The surface this binder covers is built from several helices and the loops beside them, with aromatic and aliphatic side chains lying among charged ones. It belongs to a YkgJ family cysteine cluster protein from Desulfobacterales. The minibinder, 65 residues long, lays two helices across it.

Target sequence: MVPQEIDKAKAFYDAHGSALREDQRVHELLENYRKAIARTYEAMAEEGVLKACSQCAQGPSGSCCFEGVEDWYDPVLLLINLLLDVPLPSQREIPEACFFVGQGGCKLRGRYAFCVNFLCPKLSTGTKNGKLLRTTGEELLCGWELEREIRRRIASRTGQDLSQREVRL

Starting binder: MSRELEKFRRAKRYLLLQFDDIWERIKDKDPKMAEFLQKFRREIMKEYDKAEEELIKEEEEKAKQ

Modelled complex:
């Protein structure tokens, strides 16, 4: 359940956050991810995607951010958001919508692959975009490399094996 | 294979792994959402396959120049 996953991410951040921020390799990967997220944001702004998604989020029909998607997020991706200086919400803002969506759109910057690639019907007919998908693909890889390194370092410090699906690439 | 094509193919693999992982976690608990995820997976992979074909053609054109 997503509140428990948020608590786990905060616990990881309290225990490991300073070491992760000071590590040169993690810093490099984190900055690569920030830049990739920014490039995706710019590409989506140029295609009008951000405006359309913001308008949906302000309405009750939030077709892009439906309830239940939040259950797909795990503590490491949520930890990455904390490392990106994104606070994690303590309460659902919009009833019956994703835990992480608010009146201004998604509150997360490090988002799961589904969320990065979701193109609702309003956008799919106008979107022909090898270039957009190359951009989102770069973001996904940067996120994966960062996530893998963070999992490896936490596992090294604790002896716990966090090698879920992400290590197998 | 070019660095760009290699990166794109790795992104495709990562996307598929994430969808499969989500599907495994939810298939017994929320079958309707699992079905939706599989439909979305098929649709987005068609778009990624198209983008890959375009990238291959671009790399071939660069090699001719």
């Amino acid at each position: 359940m997503v509140p428990q996953e948020i608590d786990k991410a905060k616990a990881f951040y309290d225990a490991h956050g300073s070491a992760l921020r000071e590590d040169q390799r993690v810093h490099e990967l984190l900055e690569n991810y920030r830049k990739a997220i920014a490039r995706t944001y710019e590409a989506m702004a140029e295609e009008g995607v951000l405006k359309a998604c913001s308008q949906c989020a302000q309405g009750p029909s939030g077709s892009c951010c439906f309830e239940g998607v939040e259950d797909w997020y795990d503590p490491v991706l949520l930890l990455i958001n904390l490392l990106l200086d994104v606070p994690l919400p303590s309460q659902r803002e919009i009833p019956e919508a994703c835990f992480f969506v608010g009146q201004g759109g998604c509150k997360l910057r490090g988002r799961y692959a589904f969320c990065v690639n979701f193109l609702c019907p309003k956008l799919s007919t106008g979107t022909k975009n090898g270039k957009l998908l190359r951009t989102t693909g770069e973001e996904l890889l940067c996120g994966w490399e960062l996530e893998r390194e963070i999992r490896r370092r936490i596992a090294s410090r604790t002896g716990q094996d966090l090698s879920q699906r992400e290590v197998r690439l | 294979m070019s660095r760009e094509l290699e990166k794109f193919r790795r992104a495709k693999r990562y996307l598929l792994l994430q969808f499969d992982d989500i599907w495994e976690r939810i298939k017994d608990k929320d079958p309707k959402m699992a079905e939706f995820l599989q439909k979305f997976r098929r649709e987005i992979m068609k778009e990624y396959d198209k983008a890959e074909e375009e990238l291959i053609k671009e790399e071939e054109e660069k090699a001719k120049q």

All structures and binding changes here are computed by a prediction model, not measured. Each step mutates the working design, meaning the best binder so far, and is compared with it.

Problem: Does F40K make the binder less effective at binding the target?

Solution: No, it is predicted to be about equally effective. On the binder's second helix, F40 rests against the target's F114, N117 and F118. Lysine loses N117 but still reaches both rings, perhaps because its long hydrocarbon stem can partly stand in for phenylalanine. The working design keeps F40.

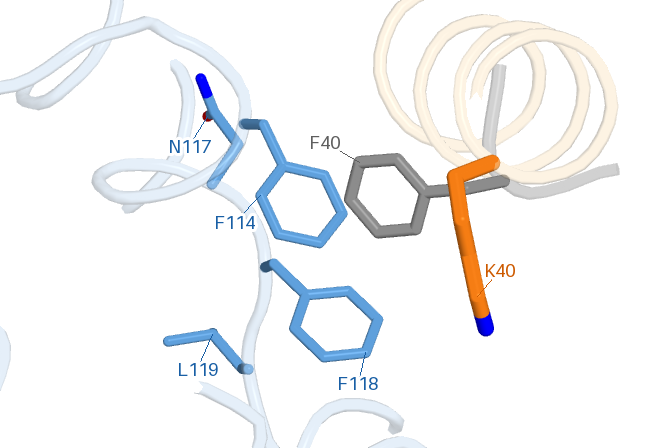
F40K beside target F114, N117 and F118, with the old side chain in gray, the new one in orange and target residues in blue. These views use one predicted model apiece and draw its polar contacts as dashes; a bond that most other predictions lack is treated as absent in the text.

Problem: True or false: with L15K, the binder no longer binds as well as the working design?

Solution: True, it is predicted to bind far less well. L15, on the first helix, sits against the target's A113. With lysine there, the binder cannot be placed on the target with any confidence, so there are no new contacts to read. The likely trouble is the cost of burying a charge on a largely nonpolar patch. L15 stays.

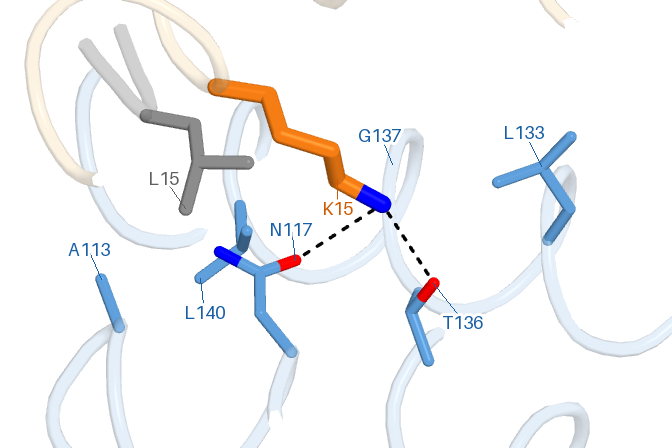
L15K with target A113, N117, L133 and L140.

Problem: Would swapping the working design for the L55I variant improve our hit?

Solution: No, the prediction is a lateral change. Either side chain leans on the target's R134 from the second helix. The binder's E4 and E54 gain salt bridges to that arginine, but these bring no evident benefit, and the mutation is left behind.

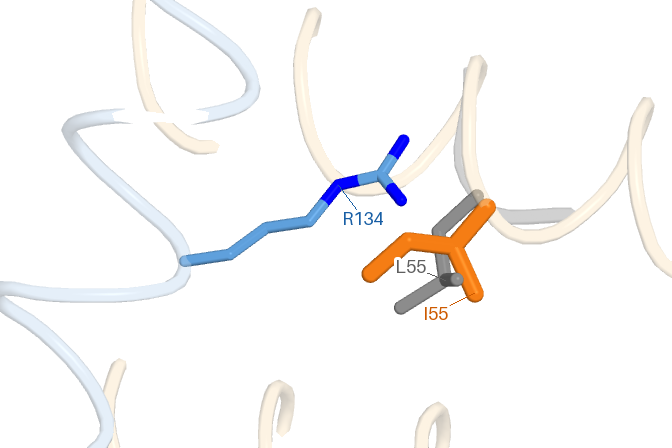
L55I next to target R134.

Problem: In what direction, if any, would A11E move binding?

Solution: Sharply downward, in the prediction. A11, on the first helix, fits against the target's G137 and L141, whereas the glutamate variant yields no trustworthy bound structure. Glycine has no side chain, so a neighboring helix can come very close. Alanine suits such a narrow gap, and glutamate is probably too big as well as too polar. A11 remains.

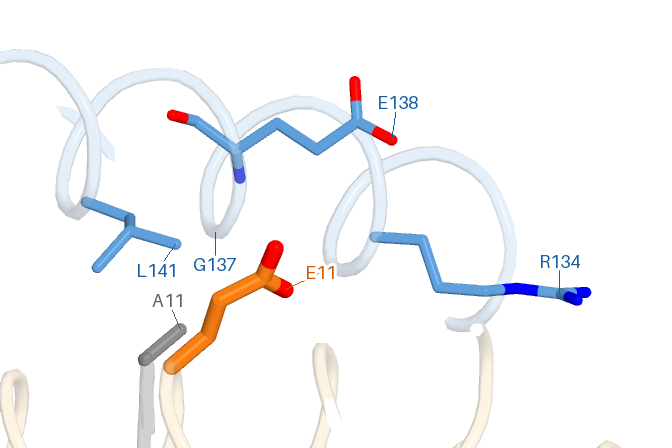
A11E with target G137, E138 and L141.

Problem: Can you say whether L37I raises binding?

Solution: It does, according to the model. L37, on the second helix, touches the target's W72, and isoleucine keeps that contact while adding F114. Branching closer to the backbone may fit these aromatic rings better.

The first helix adjusts too. Binder Y14 reaches target V167, binder L15 reaches target N117, and binder Q18 moves its backbone hydrogen bond from target A113 to Y112. The binder's R25 and I26 let go of W72, so the gain may be the net result of a wider shift. L37I enters the working design.

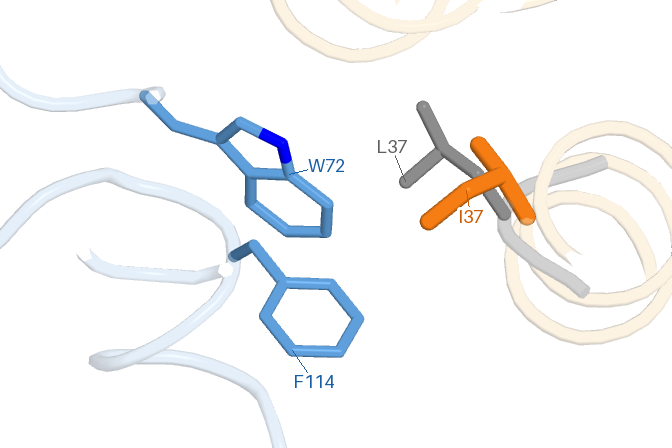
L37I with target W72 and F114.

Problem: Is Q18N/I22V predicted to strengthen or weaken binding?

Solution: It is predicted to weaken it. Both first-helix side chains lose a carbon yet keep their target partners: Y112 and A113 for position 18, W72 and Y112 for position 22. N18 even adds a hydrogen bond to Y112. Elsewhere, binder L15 loses target L140, and binder F36 trades target F114 for F118. The shorter pair may fill the space less snugly, though neither mutation can be blamed alone. Both are dropped.

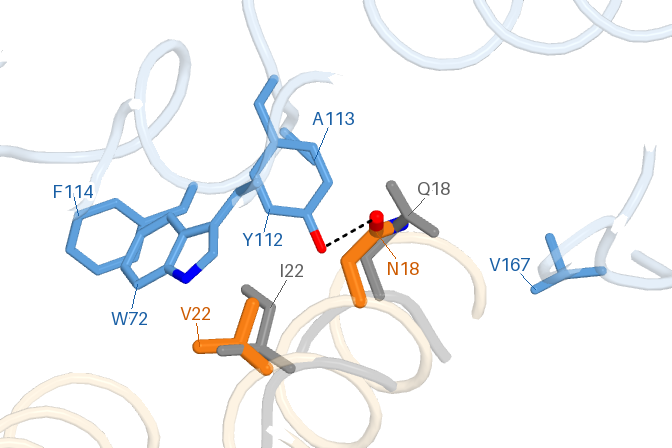
Q18N/I22V with target W72, Y112 and A113.

Problem: Does F40Q/A51V render the binder less effective?

Solution: No, modelled binding is about the same. Glutamine at 40 holds on to the target's F114 and F118, as lysine did. Further along the second helix, A51 touches target G130, and valine extends that reach to L133 and R134. The added contact brings the pair no net advantage, and the working design is unchanged.

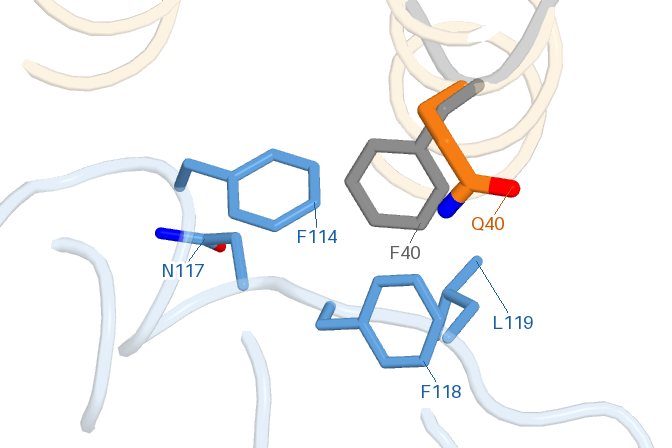
F40Q with target F114, N117 and F118.

Problem: True or false: R25Q/E58D leaves the binder binding less well than the working design?

Solution: True, predicted binding falls. On the first helix, R25 lies near the target's like-charged R165, which glutamine only grazes. On the second, E58 forms a salt bridge with target R134, which the shorter aspartate hardly reaches. Binder Y14 also loses target V167. Breaking the salt bridge may outweigh any relief from repulsion, but the mutations are not tested apart. Neither is kept.

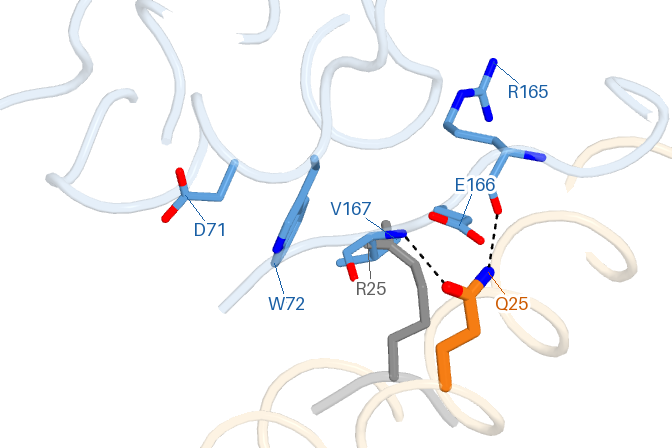
R25Q with target D71, W72 and R165.

Problem: Would trading the working design for R13F/Y14R give us a better hit?

Solution: No, the model predicts a large setback. On the first helix, Y14 nestles among the target's L140, W144, V167 and L169, and arginine retains only W144. Next door, R13 lies against target L169, while phenylalanine finds no lasting partner. Taking an aromatic ring out of a hydrophobic cluster is a plausible cause, although either mutation could contribute. Both are discarded.

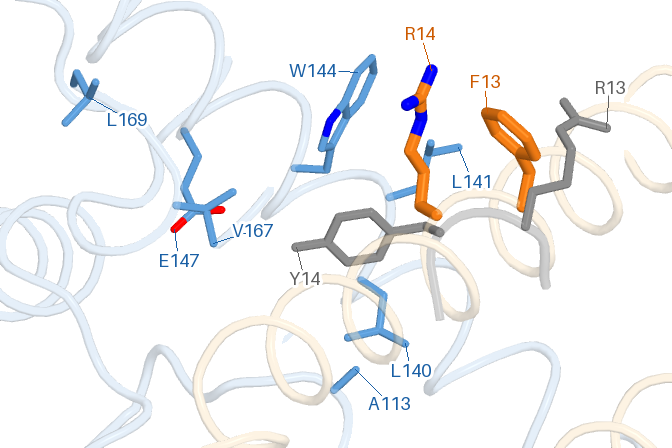
R13F/Y14R with target L140, W144, V167 and L169.

Problem: Which way, if any, would E47F move binding?

Solution: Neither way; predicted binding stays about where it is. E47, on the second helix, hydrogen bonds to the target's N129, and phenylalanine settles against S124 instead. The exchange may be even, or neither contact may matter much. The working design keeps E47.

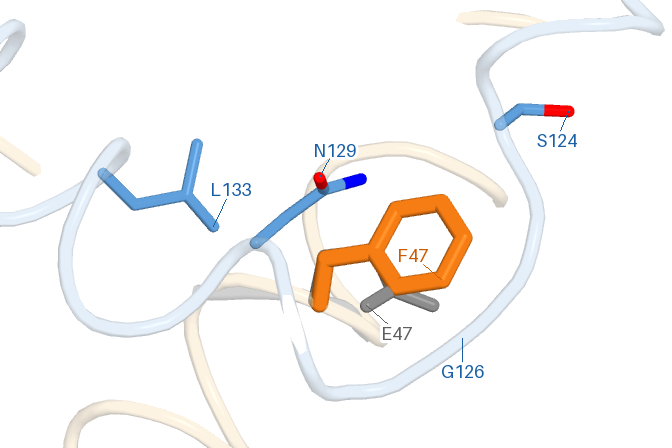
E47F with target S124 and N129.

Problem: Does A11Y raise binding?

Solution: It doesn't; it lowers predicted binding greatly. Tyrosine keeps alanine's contacts with target G137 and L141 and adds R134 and E138. However, binder R10 loses target L141, and binder L15 loses target A113, as though the ring were wedging the first helix away. With both a charged and a neutral replacement faring badly, size looks like the shared problem. Alanine stays.

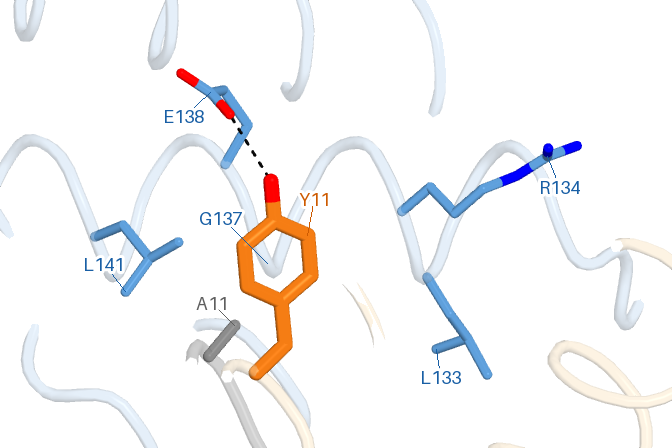
A11Y with target R134, G137, E138 and L141.

Problem: Is the Q18K/Y48W variant predicted to strengthen or weaken binding?

Solution: It is predicted to strengthen it. Lysine at 18 preserves glutamine's backbone hydrogen bond to target Y112 and its contact with Y112 and A113. It also reaches V167, despite approaching the positive R165.

On the second helix, tryptophan at 48 gives up tyrosine's hydrogen bond to target T136 but keeps one to N117, and it spreads from N117 and L133 onto L140. Both new side chains thus touch more nonpolar surface, which may explain the gain, though the credit cannot be divided. Both join L37I in the working design.

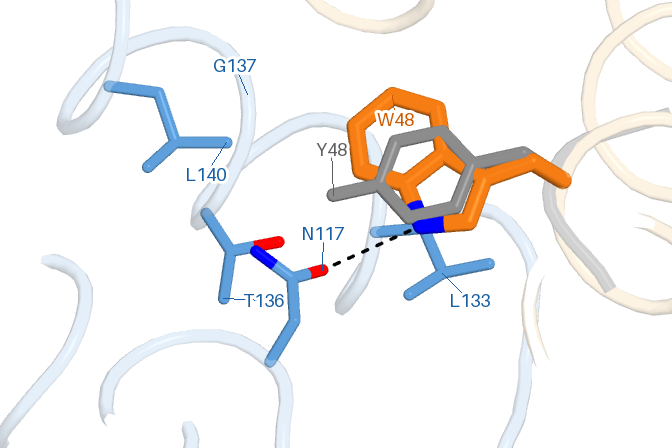
Y48W with target N117, L133, T136 and L140.

Problem: Does L17Q/A51I make the binder less effective?

Solution: Yes, it is predicted to be far less effective. On the first helix, L17 touches target V167, and glutamine touches both V167 and R165. A51 now rests on target L133, and isoleucine adds G130 and R134. Elsewhere, binder K7 loses its salt bridge to target E138, and binder F8 loses L133.

The contacts do not clearly explain so large a drop. Isoleucine may overfill a space where valine seemed to fit in an earlier design, or polar glutamine may suit V167 poorly. Neither mutation is carried forward.

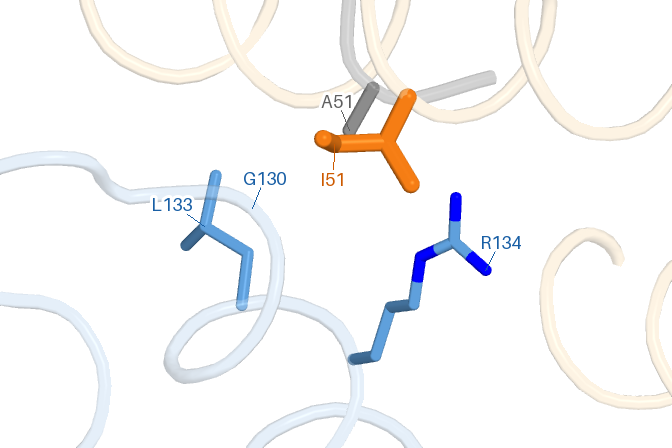
A51I with target G130, L133 and R134.

Problem: True or false: with I37Y, binding falls short of the working design's?

Solution: True, the variant is expected to bind less well. Isoleucine sits against the target's W72, while the larger tyrosine only brushes it. A few contacts appear elsewhere, but the binder's Y14 and K18 both lose target V167. Taken with L37I, this suggests that position 37 rewards a compact, well-matched shape over bulk. I37 stays.

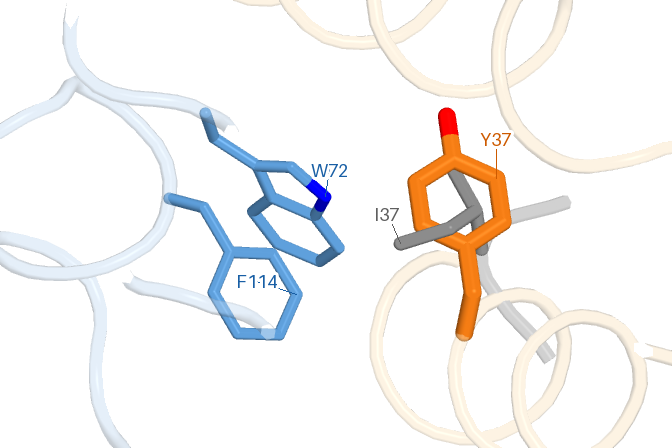
I37Y with target W72 and F114.

Problem: Would switching to the E47L variant improve our hit?

Solution: No, it is a sideways move in the prediction. In the current working design, E47 lies against the target's K128, and leucine shifts to N129. Glutamate, phenylalanine and leucine have now all fared alike here, suggesting that the position contributes little. E47 is retained.

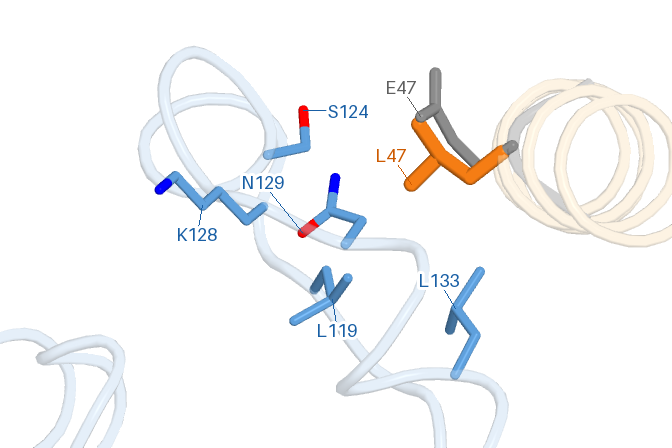
E47L with target K128 and N129.

Problem: In what direction, if any, would K7N move binding?

Solution: In no clear direction; computed binding stays put. K7, on the first helix, forms a salt bridge with the target's E138, which asparagine exchanges for contact with L141. The binder's E4 also no longer sits close to the like-charged E138. These changes may cancel, or the bridge may be worth little. K7 stays.

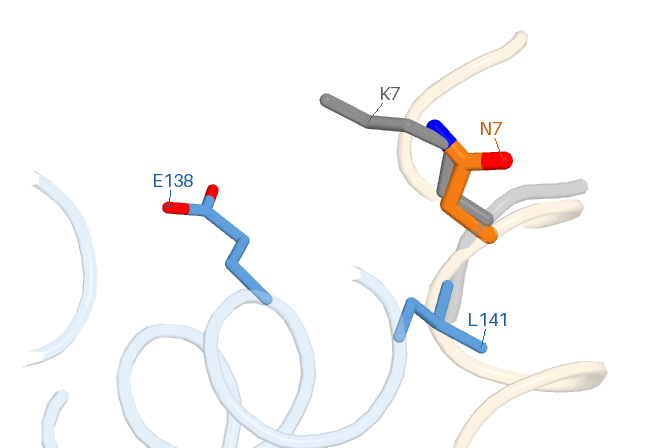
K7N with target E138 and L141.

Problem: Can you say whether L55I raises binding now that L37I and Q18K/Y48W are in place?

Solution: It doesn't; predicted binding is again flat. Isoleucine, like leucine, lies against the target's R134. Binder E4 gains a salt bridge to R134 while binder K7 loses its own to target E138, a reshuffle with no apparent net effect. The working design keeps L55.

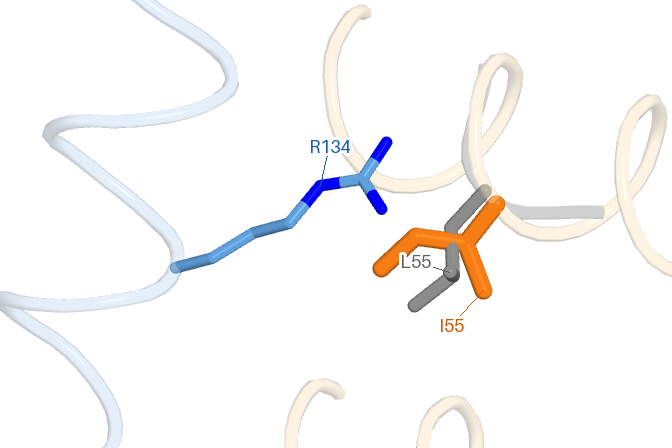
L55I beside target R134.

The best design overall carries Q18K/L37I/Y48W. It is predicted to bind far better than the starting binder, and its interface is modelled with confidence.

Final binder: MSRELEKFRRAKRYLLLKFDDIWERIKDKDPKMAEFIQKFRREIMKEWDKAEEELIKEEEEKAKQ

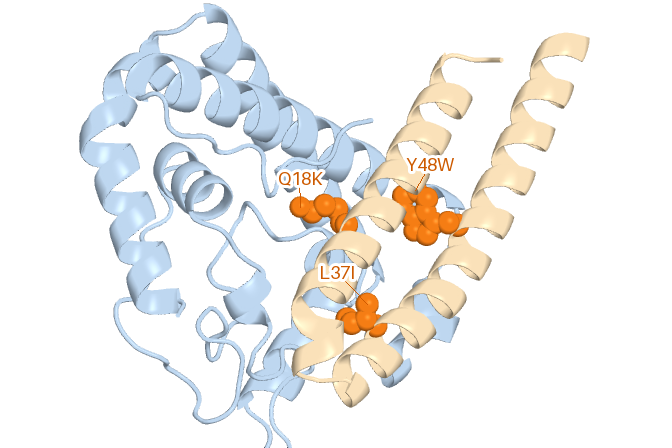
The whole final complex, with the target in pale blue, the binder in pale orange and the side chains of Q18K/L37I/Y48W as orange spheres.

The predictions favor a binder that fits closely against this target's nonpolar surface. On the first helix, that means a tiny A11 against target G137 and L141, and a hydrophobic L15 by A113 and L140. Paired mutations also point, less directly, to an aromatic Y14 beside target W144 and to the longer K18 and I22 around Y112. On the second helix, the predictions favor a compact, branched I37 at target W72 and, in company with K18, a broad W48 ring that hydrogen bonds to N117 while covering L133 and L140.

Binder positions 7, 40, 47 and 55 tolerate the replacements tried, and extra contacts or salt bridges do not reliably improve predicted binding. What the predictions disfavor is bulk at 11, a positive charge at 15 and tyrosine at 37. On the weaker evidence of pairs, they also argue for keeping R13 with Y14, L17 with a small residue at 51, and R25 with an E58 long enough to reach the target's R134.